Design review of a minibinder against a polymerase beta nucleotidyltransferase domain

The target was the polymerase beta nucleotidyltransferase domain-containing protein.

Target sequence: MVQIEKQDLLILRSILGKYPYKFYAYGSRIKGNAKKFSDLDLCIMDDINYEVLLKIREALDESDISIHIDIKRWNIDMNEDFRSLIKNDLILFH

Starting binder sequence: STFSPAERRFLRKELTYRKQVVRATRAFVERGFAEIAALGLGEEGTARLRMQVHQQAEVKFAGAVARLRRMRVELQRIPDADQ

Predicted starting complex, target first:
């Protein structure tokens, strides 16, 4: 279960739904130990053009979502040791 | 809302910086691509240099986000600065 306010969740799903990518959640907000200011950590396993990734990040930052959303590319932005650590805990978010 | 008025003001400041980071990252990519185009390289050479621009852009983006996270920790130690 992802630890996020309902209003933020609705906005987030609306933005991400414009794109054909699957977004997976990890980190403190899926483990139930998120702090008040914790980012929501997402990753994309699909191939994505970097400039499209920047557009998604911009759309999220310009929205009314109350927390910061961090997005990384699984194959490019995350090292193998970290991927191995979290691979069985990912939650398909979108 | 789960945030105090002071917390909301300071999160808005962080949001402003994050918007600037994304815009600066996009501008960095645009400048890099324009410089590469001016070199008159072939398709393979252009693609290779554009990939390097993307890699450099992400390093800058990630570094800026890390700096904002450090600022977040320090600002949490300051009682409501707008009082």

Every structure and binding outcome described here came from computation rather than experiment.

When H54I was applied to the binder, predicted binding weakened sharply. H54, on helix 2, had rested against target Y50, and the isoleucine mutant could not be placed reliably on the target. A branched aliphatic side chain may have been a poor stand-in for a flat, polar ring. The starting sequence remained the working design.

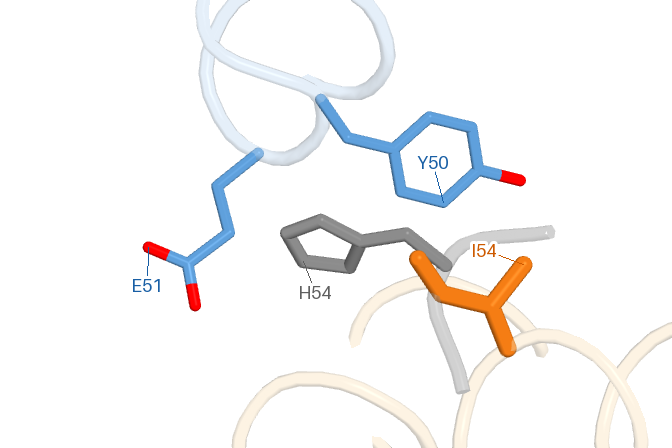
H54I beside target Y50 and E51, with the old side chain in gray, the new one in orange and target residues in blue. Throughout, dashed lines are the polar contacts of just the one model drawn; the text counts only contacts that most of the models share.

R69G likely made a far poorer binder than the working design and was dropped. R69, on helix 2, had formed a salt bridge with target D39, whereas glycine made no lasting contact. The lost charge pair probably mattered, although glycine may also have loosened the helix.

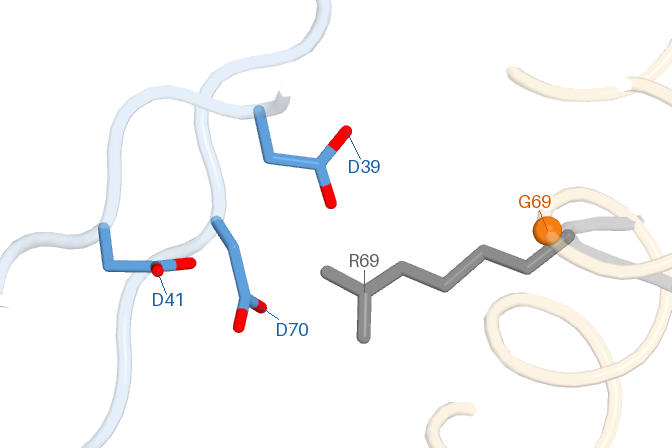
R69G with target D39, D41 and D70.

K19F made the binder much worse in the prediction and was also dropped. On helix 1, K19 had lain against target D61 and E62; with phenylalanine, no dependable binding pose emerged. This acidic patch presumably suited a flexible, positive side chain better than a hydrophobic ring.

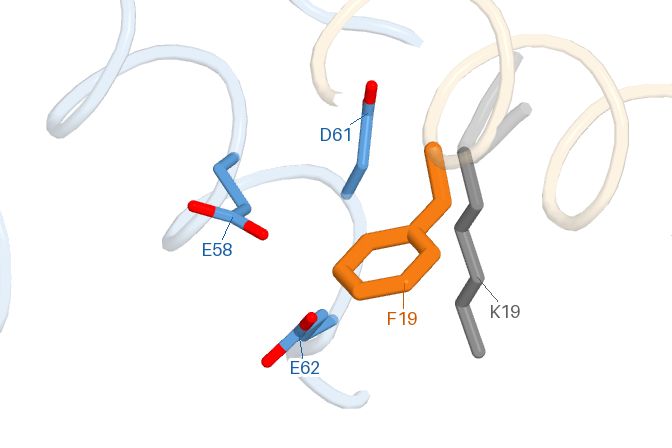
K19F, laid onto the earlier pose, with target E58, D61 and E62.

F3Y was of interest because it improved predicted binding. In the binder's N-terminal loop, the ring still lay against target K36 and F37, and the added hydroxyl allowed a hydrogen bond to target S66. The pose shifted too: binder L15 moved from target D61 to D64, and binder R18 exchanged its salt bridge with target D39 for hydrogen bonds to the backbone of target D61 and S63. The gain could have come from the new bond, the repositioning or both. This mutant became the working design.

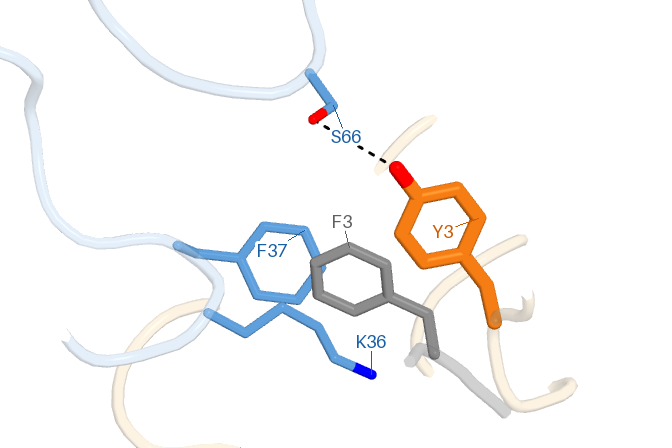
F3Y, with the old binder laid onto the new pose, beside target K36, F37 and S66.

With Q55A, the binder was expected to bind about as tightly. Neither side chain at this helix 2 position made a persistent contact with the target, which probably explained the tolerance. Q55 was retained.

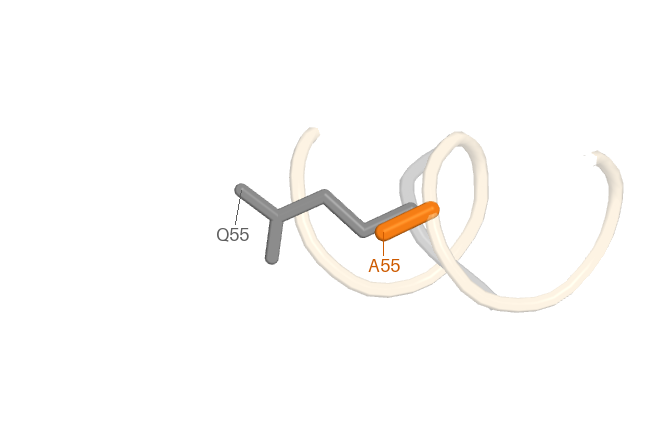
Q55A, with no target residue near enough to be drawn.

When H54Y was applied, predicted binding was essentially unchanged. In the shifted pose, histidine and tyrosine each hydrogen-bonded to target E51 and lay against target E51 and L54. Together with H54I, this suggested a preference for a polar ring, though isoleucine had been tried before the shift. H54 stayed.

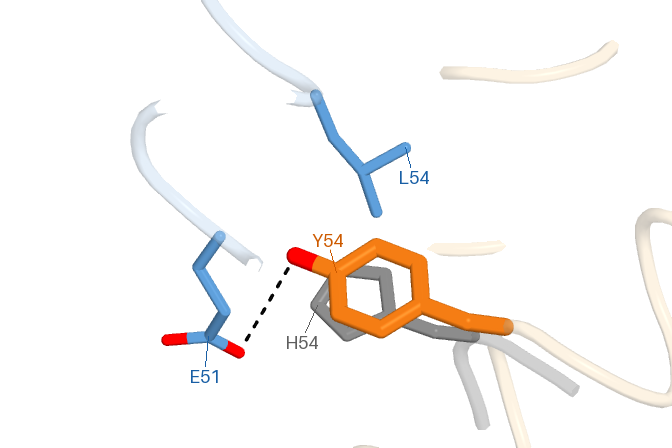
H54Y with target E51 and L54.

L75Y likely gave a poorer binder than the working design and was set aside. Both side chains reached target F37 from helix 2, but the pose moved, and binder Y3, L15 and R18 lost their respective contacts with target S66, D64 and the D61 backbone. The larger ring may have nudged the binder out of position, at a cost that new contacts along helix 1 did not repay.

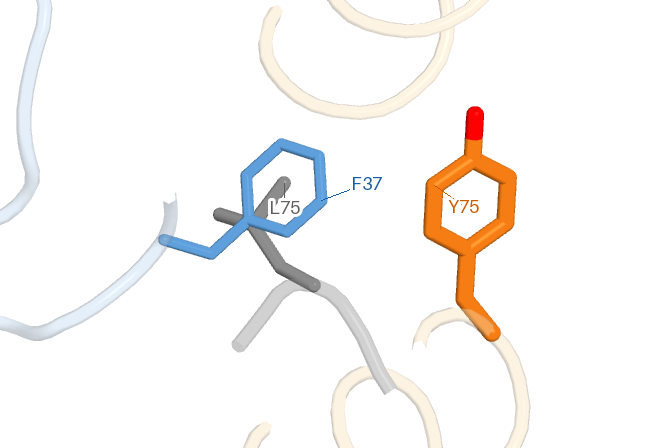
L75Y, with the old binder laid onto the new pose, beside target F37.

E7R made the binder far worse in the prediction and was rejected. E7, on helix 1, had formed a salt bridge with target K36. Arginine preserved the contact with target F37 but put a positive charge next to that lysine, and binder Y3 lost its hydrogen bond to target S66. Charge repulsion was the probable cause.

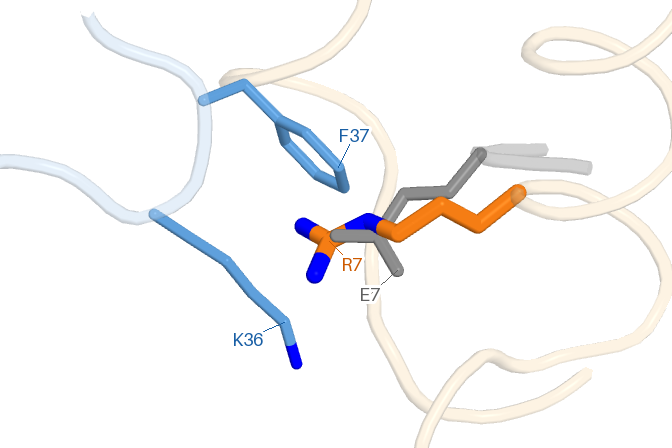
E7R with target K36 and F37.

R18Y was of interest because it severely impaired predicted binding. From helix 1, R18 had hydrogen-bonded to the backbone of target D61 and S63, and the mutant had no reliable pose. Arginine can donate hydrogen bonds to several carbonyls at once, a role that a single tyrosine hydroxyl probably could not fill. R18 was kept.

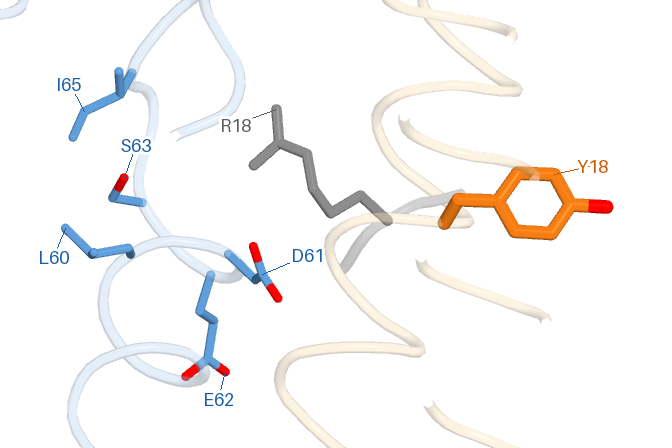
R18Y, laid onto the earlier pose, with target L60, D61, E62, S63 and I65.

With L75H, the binder was expected to bind about as tightly, and leucine stayed. Histidine maintained the contact with target F37, which binder F10 now touched as well, while binder Y3 and R72 lost their hydrogen bonds to target S66. Gains and losses may have balanced, with the smaller ring easier to accommodate than tyrosine.

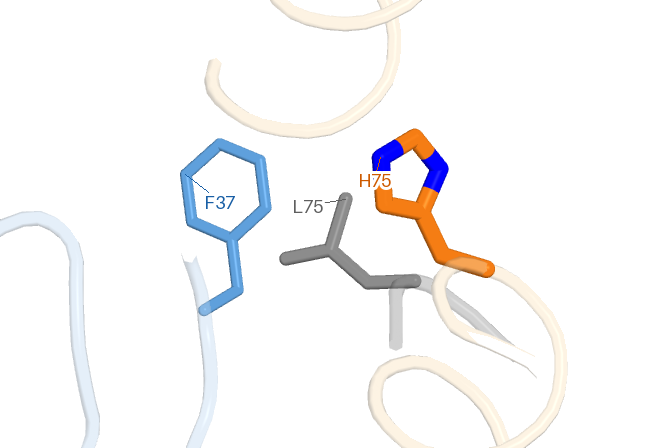
L75H with target F37.

When R72Y was applied, predicted binding held steady. Like arginine, tyrosine at this helix 2 position hydrogen-bonded to the backbone of target S66 and lay against target I67, and it also touched target F37. A positive charge seemed unnecessary for those contacts, but the substitution was not carried forward.

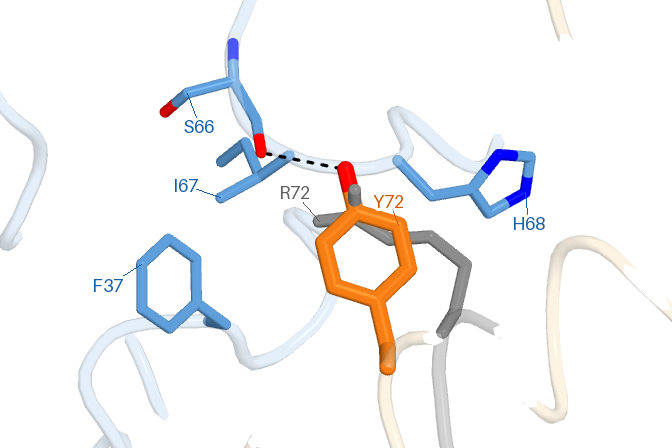
R72Y with target F37, S66, I67 and H68.

L11S likely produced a poorer binder than the working design and was discarded. L11, on helix 1, had spanned target F37 and S66, whereas serine reached only F37. The pose shifted, binder Y3 lost its hydrogen bond, and binder E14 came close to the like charge of target D39. Leucine's bulk had plausibly helped hold the helix in place.

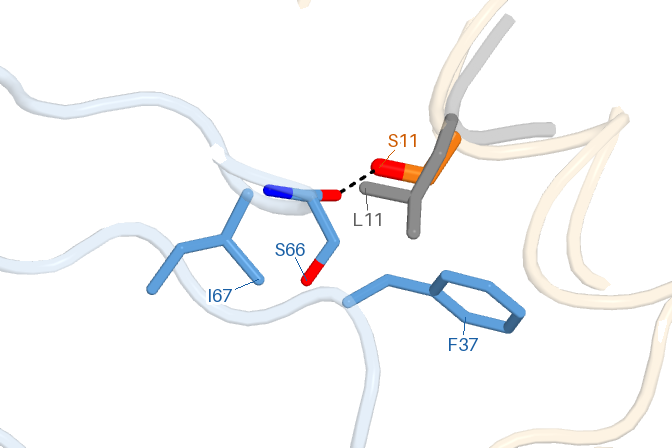
L11S, with the old binder laid onto the new pose, beside target F37, S66 and I67.

E7M made no appreciable difference to predicted binding and was not adopted. Methionine gave up the salt bridge but lay against both target K36 and F37. The charge pair thus appeared replaceable, suggesting that E7R had suffered mainly from adding a positive charge.

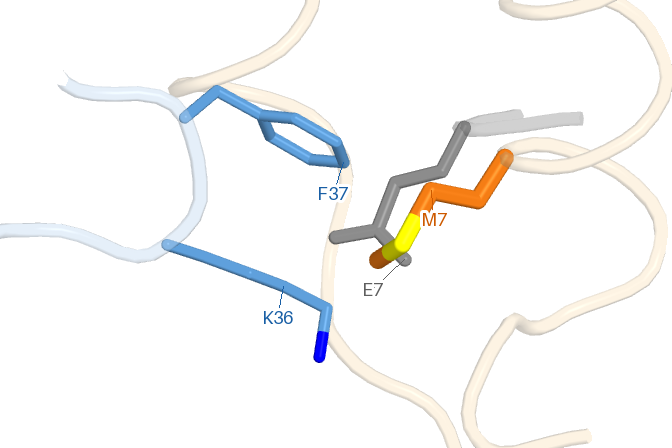
E7M with target K36 and F37.

E7Q was of interest because it strengthened predicted binding. Glutamine also lost the salt bridge to target K36 and stayed against target F37. Elsewhere, the backbone of binder S1 gained a hydrogen bond to target E5, and binder R72 met target H68. A neutral, polar side chain seemed to suit the site, although the local contacts did not explain its advantage over methionine. The working design now carried F3Y+E7Q.

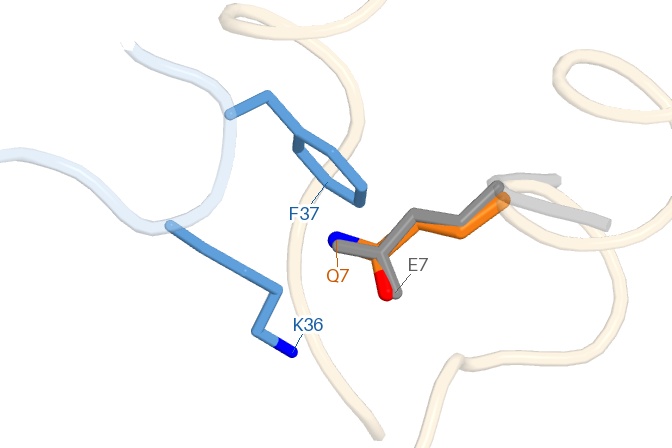
E7Q with target K36 and F37.

With P79A, the binder was expected to bind much less tightly, so proline stayed. P79, in the C-terminal loop, had no lasting target contact, and alanine only grazed target F37. Yet the pose shifted, and binder Y3, L15 and R18 lost contacts gained with F3Y. Proline's rigidity may have supported the interface indirectly by shaping the loop.

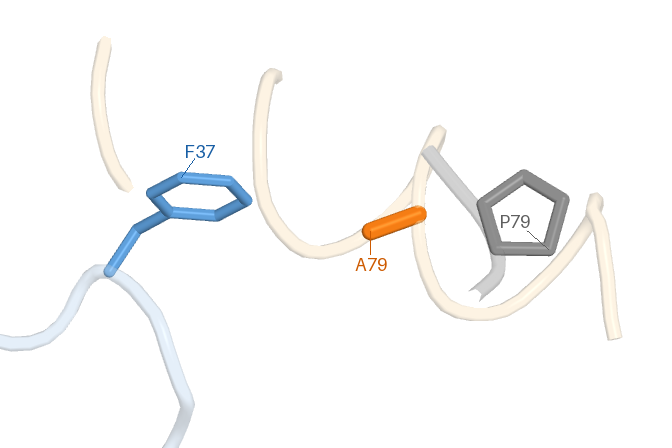
P79A with target F37.

When V22A was applied, predicted binding weakened, and the mutant was dropped. V22, on helix 1, had covered target D61 and E62, but alanine reached only D61, and neighboring binder R23 lost its salt bridge to target E62. Valine's extra bulk probably helped seat this turn of the helix.

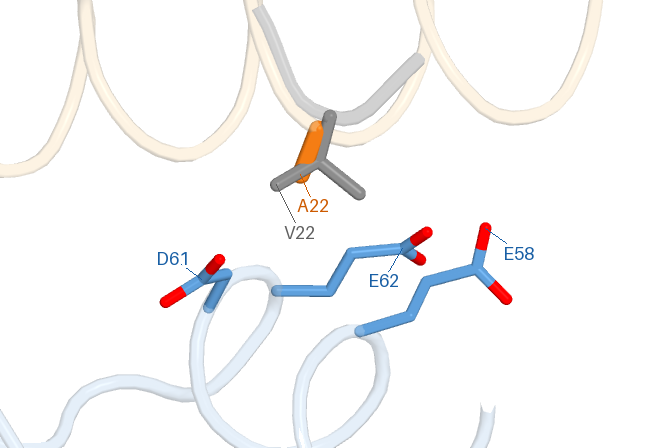
V22A with target E58, D61 and E62.

R50G likely made a far poorer binder than the working design and was rejected. R50, on helix 2, had formed a salt bridge with target E51, and glycine offered no stable contact in return. As with R69G, the loss of a charge pair could not be separated from possible weakening of the helix.

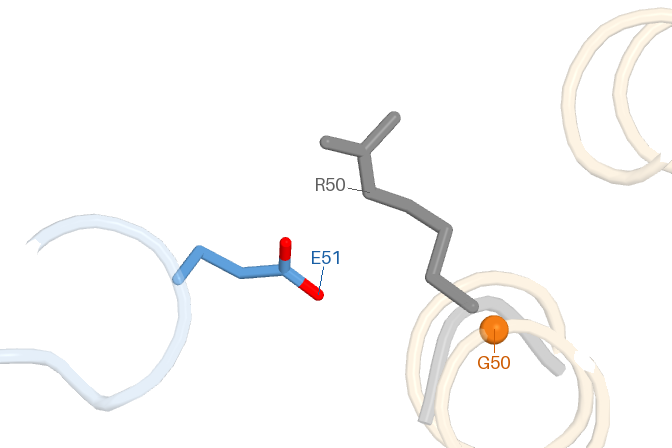
R50G with target E51.

E14Y made the binder better in the prediction and was kept. E14, on helix 1, had no persistent contact in the working design, and tyrosine only brushed target S66 and H68. However, binder R18 gained a hydrogen bond to the backbone of target I67, and binder R72 gained a salt bridge with target D39. The benefit may have been indirect, with removal of a negative charge freeing these arginines to engage the target.

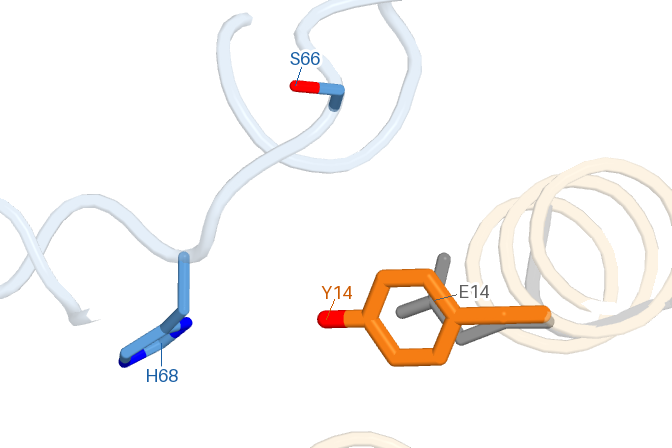
E14Y with target S66 and H68.

The best design overall carried F3Y+E7Q+E14Y. It had a confidently modelled interface and was predicted to bind far better than the starting binder.

Final binder sequence: STYSPAQRRFLRKYLTYRKQVVRATRAFVERGFAEIAALGLGEEGTARLRMQVHQQAEVKFAGAVARLRRMRVELQRIPDADQ

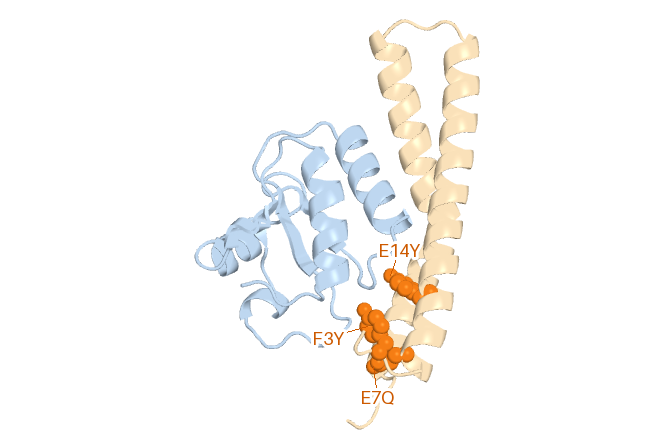
The whole final complex, with the target in pale blue, the binder in pale orange and the side chains of Y3, Q7 and Y14 as orange spheres.

Overall, the predictions favored positive side chains facing the target's acidic surface. Binder R18 was central, ending with hydrogen bonds to the backbone of target D61, S63, I65 and I67, while binder K19 and R50 paired with target D64 and E51. Binder R23 and R26 added salt bridges but were never substituted. Around target K36, F37 and S66, the preferred binder residues were a hydrogen-bonding aromatic at position 3 and a neutral amide at 7, which bonded to target K36 in the final model. The predictions also favored hydrophobic bulk at binder positions 11 and 22, tyrosine over glutamate at 14, and a polar ring at 54. Position 55 tolerated alanine, 72 tyrosine and 75 histidine.

On the binder, the predictions argued against a positive charge at 7, aromatic replacements for R18 or K19, isoleucine at 54, tyrosine at 75, smaller side chains at 11 or 22, and glycine at 50. They also favored keeping R69 and P79, whose replacement was costly even though neither made a steady target contact in the final complex.